# A minibinder against a Rhodobacterales regulatory protein

The surface this binder covers, on a regulatory protein from Rhodobacterales, has two adjoining parts. One is a helix and loop rich in charged side chains. The other is a loop and helix where acidic residues give way to aromatic and aliphatic ones.

Target sequence, possibly one domain of the protein: MRLSFVAAALCLLPAFSWAEVRLIMAEERGCIYCARWNAEIADIYPKTPEGRTAPLLRYDIQRDVAPIELASRVVFTPTFVLVKDGMEIDRLEGYPGEDFFWGILGMMLNRADIPLKAEDDTR

Starting binder, 94 residues: QNRFGLILFYDDEEDNERLFQFYVNKANSLAILKTGGSVEEALELVEEFREELIEEIDDEEVVEEIVEAAKEKIERLASQPDFSYMNRANLYQQ

Co-folded model of the target and the binder:
């Protein structure tokens, strides 16, 4: 048949690939625990296996539309939302401090059967 | 002291210091969370992480420092008056 135009569908999907894992940080201005996470975690986050596996995507709950449809409203800041294939699969409401953030994130990834990326396996 | 010269970003001492703290905090928190806050079991579990860390870091001296710092942190956290917070962190266990 003549004008299916599948080509338009093929070329334009993909900033968020189907298997892509993200960590969304829902934040707001004046949030003390957001500032603490930024001071303690943010600079090193992309340099860790966890951060390579679930690259950070921030949004401000007061100023931005959430990047995906969330399973429930954000009522605490920061809230960290683990996303796979464009869907929320887990969340951490609040920042538990530098002593526990990494272990909790690791357990969230493990529960979701998301293996940590080895070096140079970023997408 | 430049104990992290070969870990990941040997040209950047600030990043190496932050990566050291990342590995220490990851090890201590996973050990505490997976063992339900049992200090004795968490210390043993940190020792088991050694082989995984060696595969990732490939520097036995750095791995030894990470393991020892994680054990020291577990013991310090366990001595704090508010250690019951750690047991509540068990809500994130599988």
């Amino acid at each position: 048949m003549r004008l299916s135009f599948v080509a338009a569908a093929l070329c334009l999907l993909p900033a968020f690939s189907w298997a892509e894992v993200r960590l969304i940080m829902a934040e707001e201005r004046g949030c003390i625990y957001c500032a603490r996470w930024n001071a303690e975690i943010a600079d090193i986050y992309p340099k860790t296996p966890e951060g390579r596996t679930a690259p950070l995507l921030r949004y401000d709950i007061q100023r931005d539309v959430a990047p995906i449809e969330l399973a429930s409203r954000v009522v605490f800041t920061p809230t960290f939302v683990l996303v796979k294939d464009g869907m929320e699969i887990d969340r951490l409401e609040g920042y538990p401090g530098e002593d526990f953030f990494w272990g909790i994130l690791g357990m969230m990834l493990n529960r979701a059967d998301i293996p940590l990326k080895a070096e140079d396996d970023t997408r | 002291q430049n104990r992290f010269g070969l870990i990941l970003f040997y040209d950047d001492e600030e990043d190496n210091e932050r990566l050291f703290q990342f590995y220490v905090n990851k090890a201590n928190s996973l050990a505490i969370l997976k063992t339900g806050g049992s200090v004795e079991e968490a210390l043993e579990l940190v020792e088991e992480f050694r082989e995984e860390l060696i595969e990732e870091i490939d520097d036995e001296e750095v791995v030894e420092e990470i393991v020892e710092a994680a054990k020291e942190k577990i013991e310090r956290l366990a001595s704090q008056p508010d250690f019951s917070y750690m047991n509540r962190a068990n809500l994130y266990q599988q």

The binder's first helix crosses both parts, from target D43, I44, K47 and E50 to the stretch between target E98 and M107. Its third and fourth helices approach around target D99 and F100. All structures and binding effects described here come from computation, and only experiments could confirm them. Each candidate is made from, and compared with, the best design so far, called the parent.

## The first helix against target D43 to E50

The first candidate carries F22N, and its predicted binding is weaker. In the parent, binder F22 lies against target T48, P49, E50 and W102, whereas asparagine reaches only W102. The short amide probably covers too little of this site, which spans both parts of the surface.

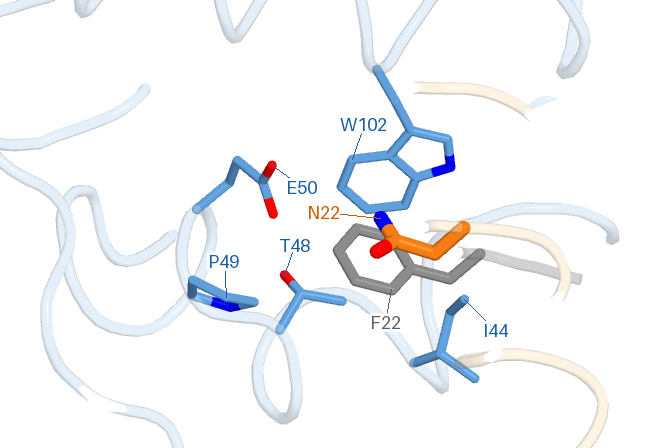
F22N near target I44, T48, P49, E50 and W102, with the old side chain in gray, the new one in orange and target residues in blue. Each close-up shows one of several predicted models, with close polar atoms joined by dashes; a bond that most other predictions lack is treated as absent in the text.

K26E is expected to reduce affinity sharply. Binder K26, a helical turn beyond position 22, rests against target E50 and forms a salt bridge with it. The candidate cannot be placed reliably on the target, so its contacts are unknown, but putting a negative charge beside E50 plausibly turns attraction into repulsion.

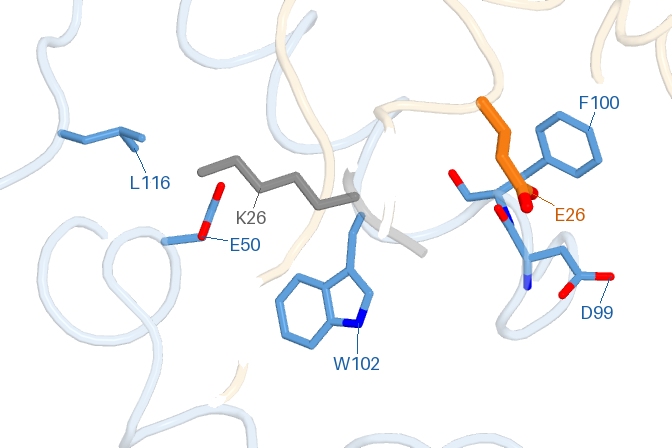
K26E, overlaid on the parent's pose, with target E50, D99, F100, W102 and L116.

With R18Y, predicted binding is much weaker. Binder R18 pairs its charge with target D43 and lies along target I44. This candidate also lacks a trustworthy pose. A reasonable inference is that a rigid, neutral ring cannot stand in for arginine's flexible reach and charged tip.

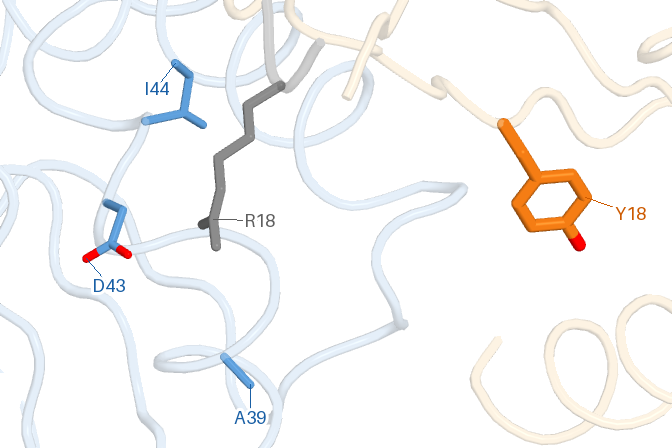
R18Y, overlaid on the parent's pose, with target A39, D43 and I44.

The replacement F22Y is expected to help. Tyrosine keeps the ring's contacts with target T48, P49, E50 and W102 and adds a hydrogen bond to E50. Binder K26 stops packing against E50, but the new hydroxyl apparently more than compensates. This candidate becomes the parent.

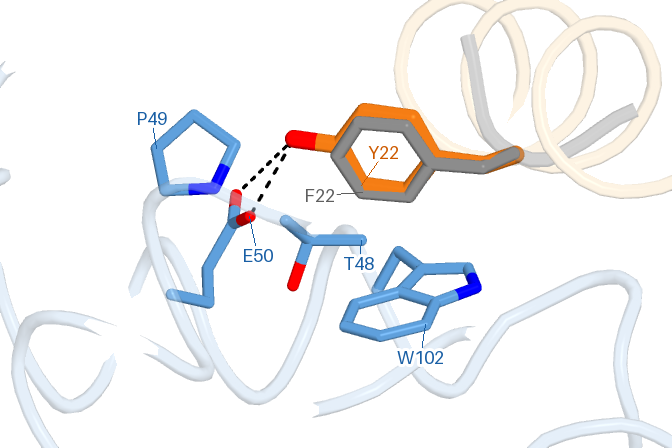
F22Y among target T48, P49, E50 and W102.

## Along the first helix, from target M107 to E98

L33H makes predicted binding far weaker. Binder L33, near the end of the first helix, covers target G103, I104 and M107, while histidine retains only M107. This patch is nonpolar, so a branched hydrocarbon probably fits it better than a flat, polar ring that is costly to remove from water.

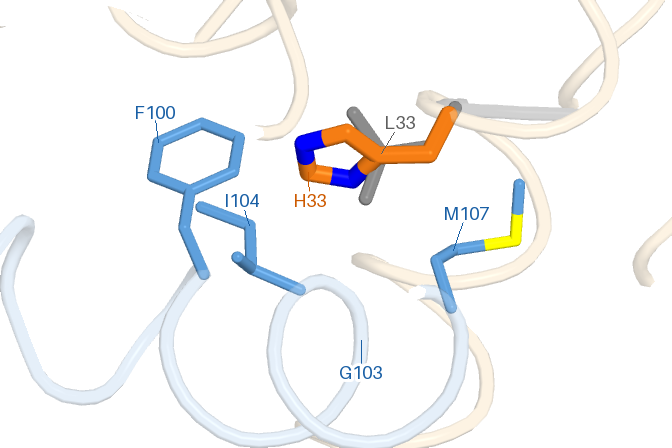
L33H beside target F100, G103, I104 and M107.

A large loss of affinity is predicted for Y22V. The parent's tyrosine spans target T48, P49, E50 and W102, and no dependable arrangement emerges with valine. Valine is probably too short for that span, its side chain cannot hydrogen-bond to E50, and its branching next to the backbone suits helices poorly.

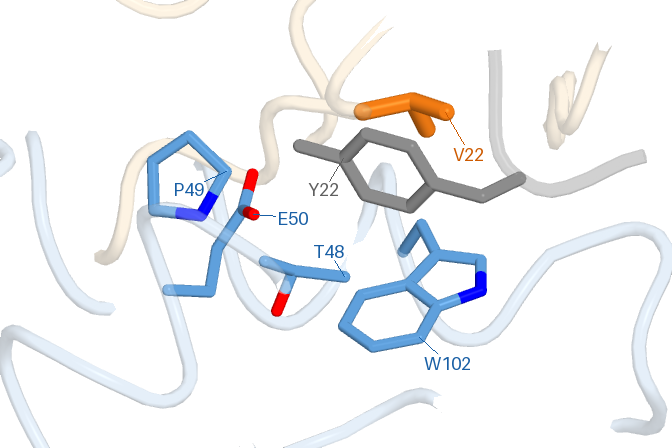
Y22V, overlaid on the parent's pose, with target T48, P49, E50 and W102.

Together, L33V and K34E are expected to hurt binding badly. Valine keeps target M107 but loses G103 and I104. Binder K34 only grazes M107, and glutamate there makes no lasting contact. The shrunken coverage resembles that of L33H and suggests position 33 matters, although its effect cannot be separated from the charge reversal next door.

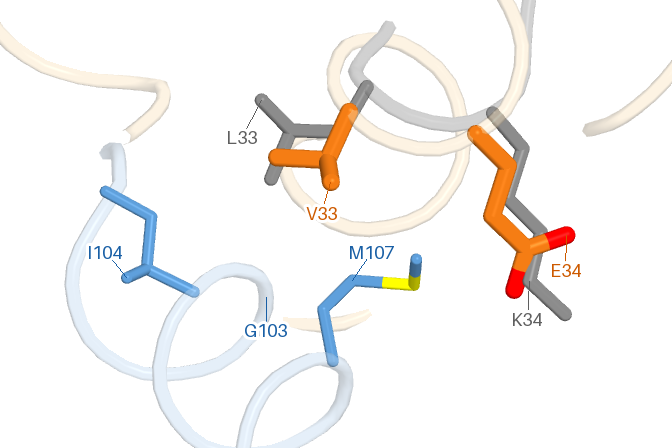
L33V and K34E with target G103, I104 and M107.

For N25H, predicted binding is weaker. Binder N25, midway along the first helix, sits against target E98 and D99 and hydrogen-bonds to E98. Histidine keeps these interactions and adds a hydrogen bond to D99, so the contacts do not explain the result. An extra hydrogen bond in a model is no guarantee of a gain.

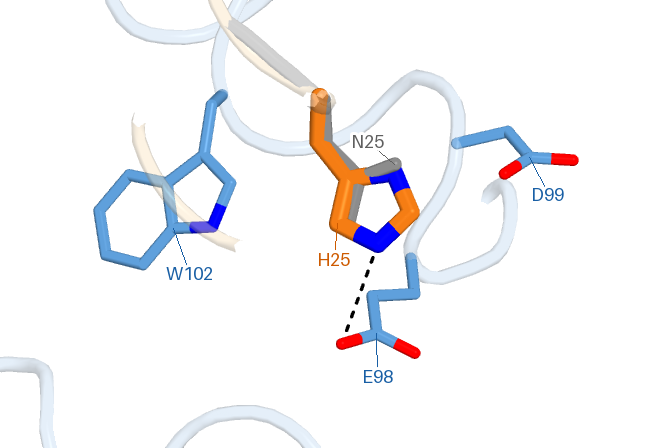
N25H beside target E98, D99 and W102.

The candidate combining Y22M and K34M is expected to have reduced affinity. Binder M22 still touches target T48 and W102 but gives up P49 and E50, including the hydrogen bond, while binder M34 finds no steady partner. New contacts elsewhere, such as binder Y23 against target P49, appear not to make up the difference. Losing the bond to E50 is a plausible cause, though either replacement could contribute.

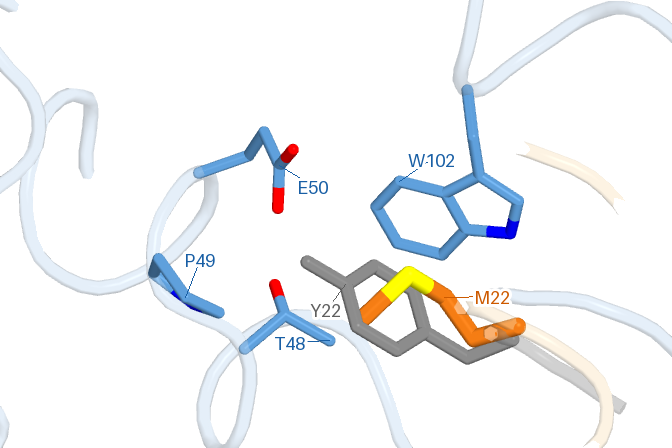
Y22M among target T48, P49, E50 and W102.

## Around target F100 and K47

N90L leaves predicted binding about the same. Binder N90, in the fourth helix, touches target I104, and leucine extends that contact to P96 and F100. A nonpolar side chain looks well suited to these neighbors, and the contacts do not show why it brings no benefit. The parent keeps N90.

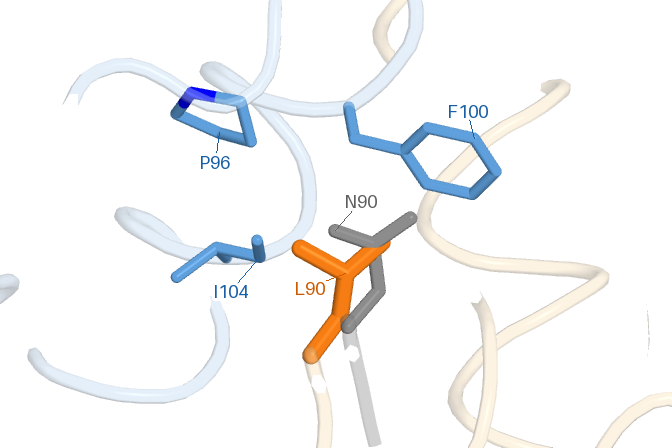
N90L near target P96, F100 and I104.

Pairing D15T with L30P gives much weaker predicted binding. At the start of the first helix, threonine still touches target K47 but loses the salt bridge made by binder D15. Proline at 30 touches target G103, as leucine does, but lacks the backbone NH that a helix uses for hydrogen bonding. The lost charge pair, a strained helix or both could be responsible.

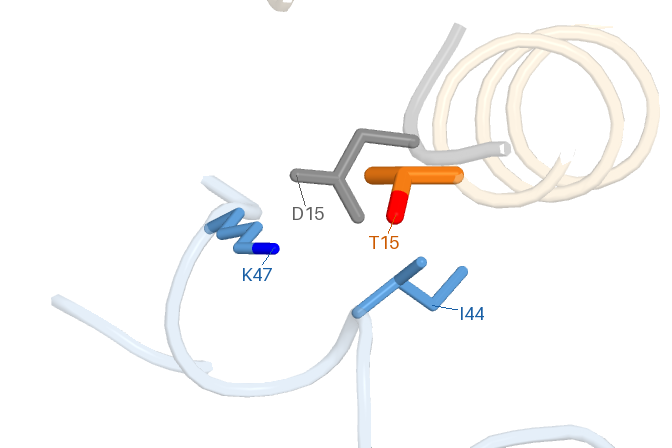
D15T beside target I44 and K47.

S29Y and Q94E, made together, are expected to reduce affinity greatly. In the parent, binder S29 nestles against target F100 and hydrogen-bonds to the backbone of G103, while the backbone of the binder's terminal Q94 bonds to target R111. Neither new residue holds a steady contact, and the binder shifts on the target. Tyrosine may be too bulky for the space serine occupies, but Q94E could share the blame.

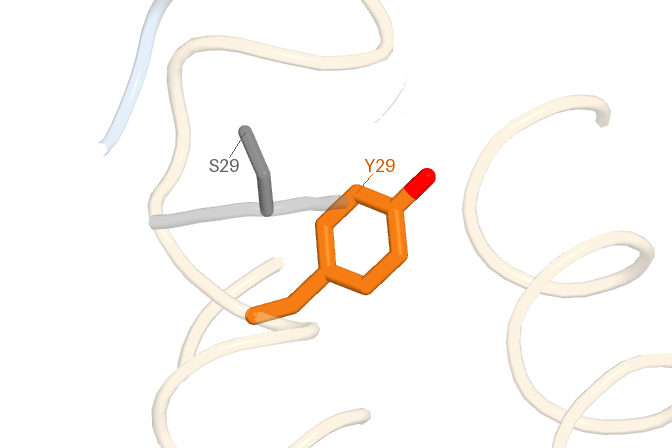
S29Y, with the parent overlaid on the candidate's pose and no target residue near enough to draw.

D15N on its own makes predicted binding far weaker. Asparagine has nearly the shape of aspartate and still lies against target K47, but the salt bridge is gone, with no other change in contacts. This clean comparison points to the negative charge at binder position 15. It also suggests that D15T could account for much of the loss seen with L30P.

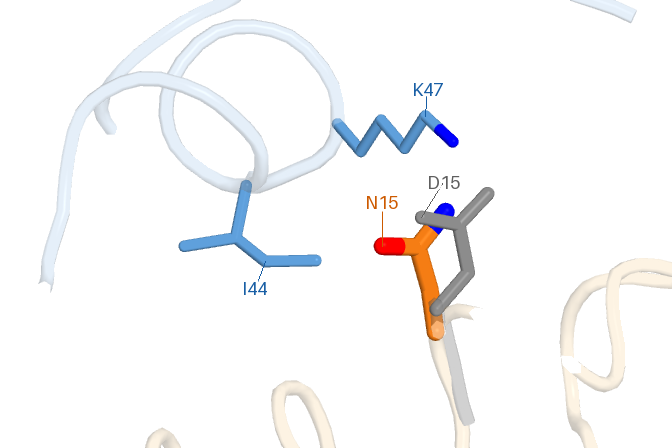
D15N beside target I44 and K47.

N25Y is expected to hurt considerably. Tyrosine stays against target E98 and D99 without the hydrogen bond to E98, and in the binder's third helix K73 and L77 lose their packing against target D99 and F100, respectively. Since histidine keeps that hydrogen bond and also fares poorly, a bulky ring at this position is the likelier shared problem.

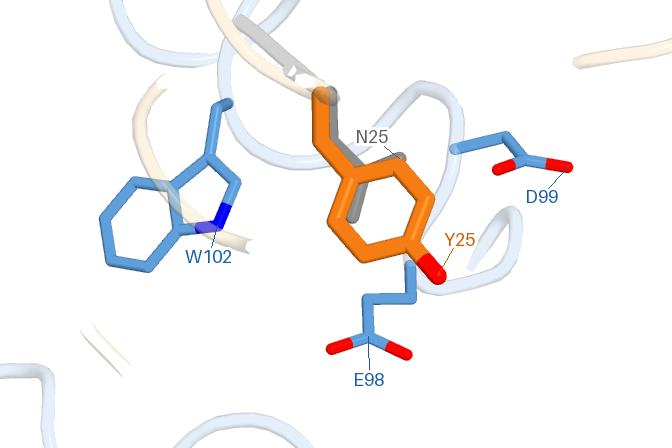
N25Y beside target E98, D99 and W102.

## Target D99 and F100, a binder loop and the E50 site

With N28M and I32L together, predicted binding is stronger. Both lie in the first helix. Methionine trades binder N28's hydrogen bond to the backbone of target D99 for packing against that residue, and leucine takes over isoleucine's contact with target F100. The gain comes even though binder N25 loses its hydrogen bond to the target E98 side chain and binder K73 its packing on D99. Both new residues favor helices more than those they replace, so a steadier helix or a better fit may be at work, but neither can be credited alone. Both pass into the new parent.

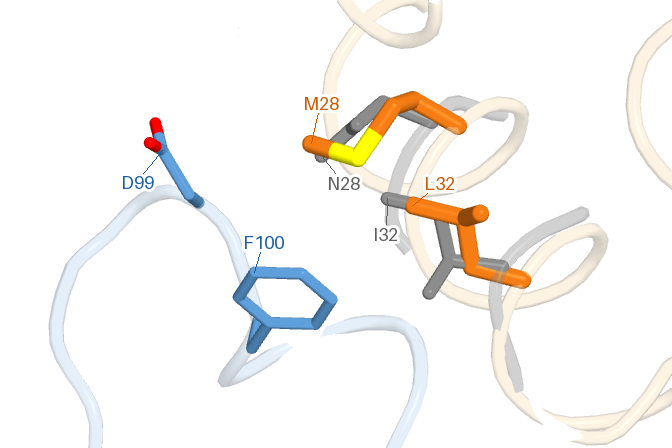
N28M and I32L with target D99 and F100.

Predicted affinity is essentially unchanged by S38D. Binder position 38 lies in a loop after the first helix, and neither serine nor aspartate engages the target consistently. The added charge presumably has no partner to act on, and the replacement is not kept.

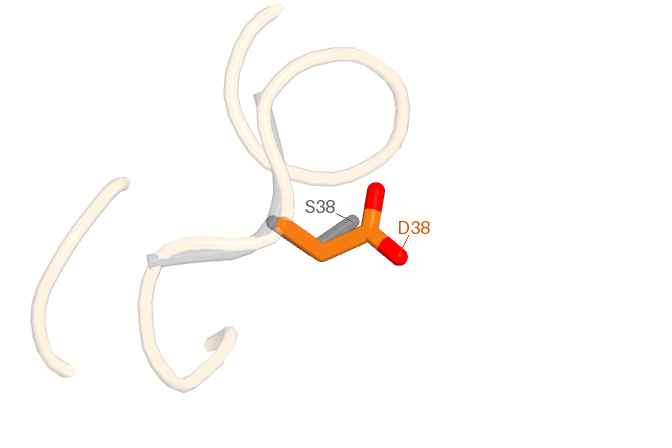
S38D, with no target residue near enough to draw.

N87I is expected to enhance affinity. Binder N87, in the fourth helix, has no stable contact with the target, whereas isoleucine rests on target F100. Nearby, binder N90 gains packing against target I104, and binder Q93 against target L92. Covering more of the aromatic ring with hydrocarbon probably helps seat this helix. The candidate becomes the parent.

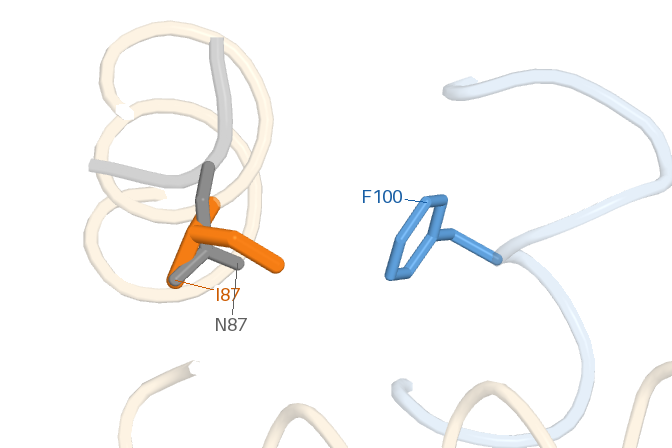
N87I beside target F100.

Y22Q makes little difference to predicted binding. Glutamine gives up packing against target P49 and E50 but still reaches T48 and W102 and keeps the hydrogen bond to E50. Contacts also change elsewhere: binder R18 gains a salt bridge with target D43, and binder L32 loses target F100. A ring therefore seems dispensable if the side chain has enough reach and can bond to E50. The parent retains Y22.

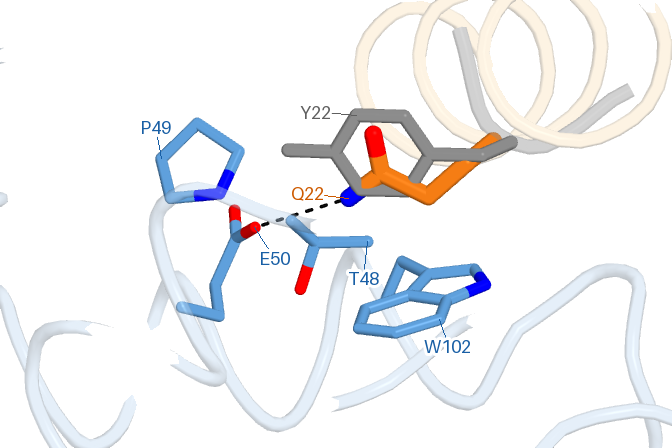
Y22Q among target T48, P49, E50 and W102.

## The whole interface

The best design overall carries F22Y, N28M, I32L and N87I. Its predicted binding is much stronger than that of the start, and its interface is modelled with confidence.

Its sequence: QNRFGLILFYDDEEDNERLFQYYVNKAMSLALLKTGGSVEEALELVEEFREELIEEIDDEEVVEEIVEAAKEKIERLASQPDFSYMIRANLYQQ

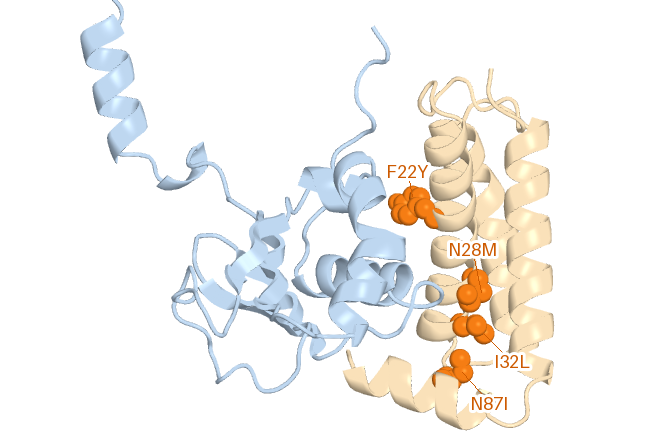
The whole final complex, with the target in pale blue, the binder in pale orange and the side chains that differ from the start as orange spheres.

On the charged part of this target, the predictions favor a helix with complementary charges: binder D15 opposite target K47, and binder K26 opposite target E50. They also favor keeping binder R18, which in the final model lies on target I44 and hydrogen-bonds to the backbone of A39. Binder position 22 does best with a side chain that reaches target T48 and W102 while hydrogen-bonding to E50, as tyrosine and glutamine both do.

On the other part, the predictions favor nonpolar coverage: binder L33 across target G103, I104 and M107, binder I87 on target F100, and the binder pair M28 and L32 against target D99 and F100. Among these, small polar side chains appear to suit binder position 25 and, less certainly, position 29.

The changes to avoid, by these predictions, are removing the charge at binder position 15, reversing it at 26, putting a ring at 18 or 25, shortening the side chain at 22, and placing a polar ring at 33. Bulk at 29, proline at 30 and valine at 33 are also suspect, although each appears only alongside another replacement.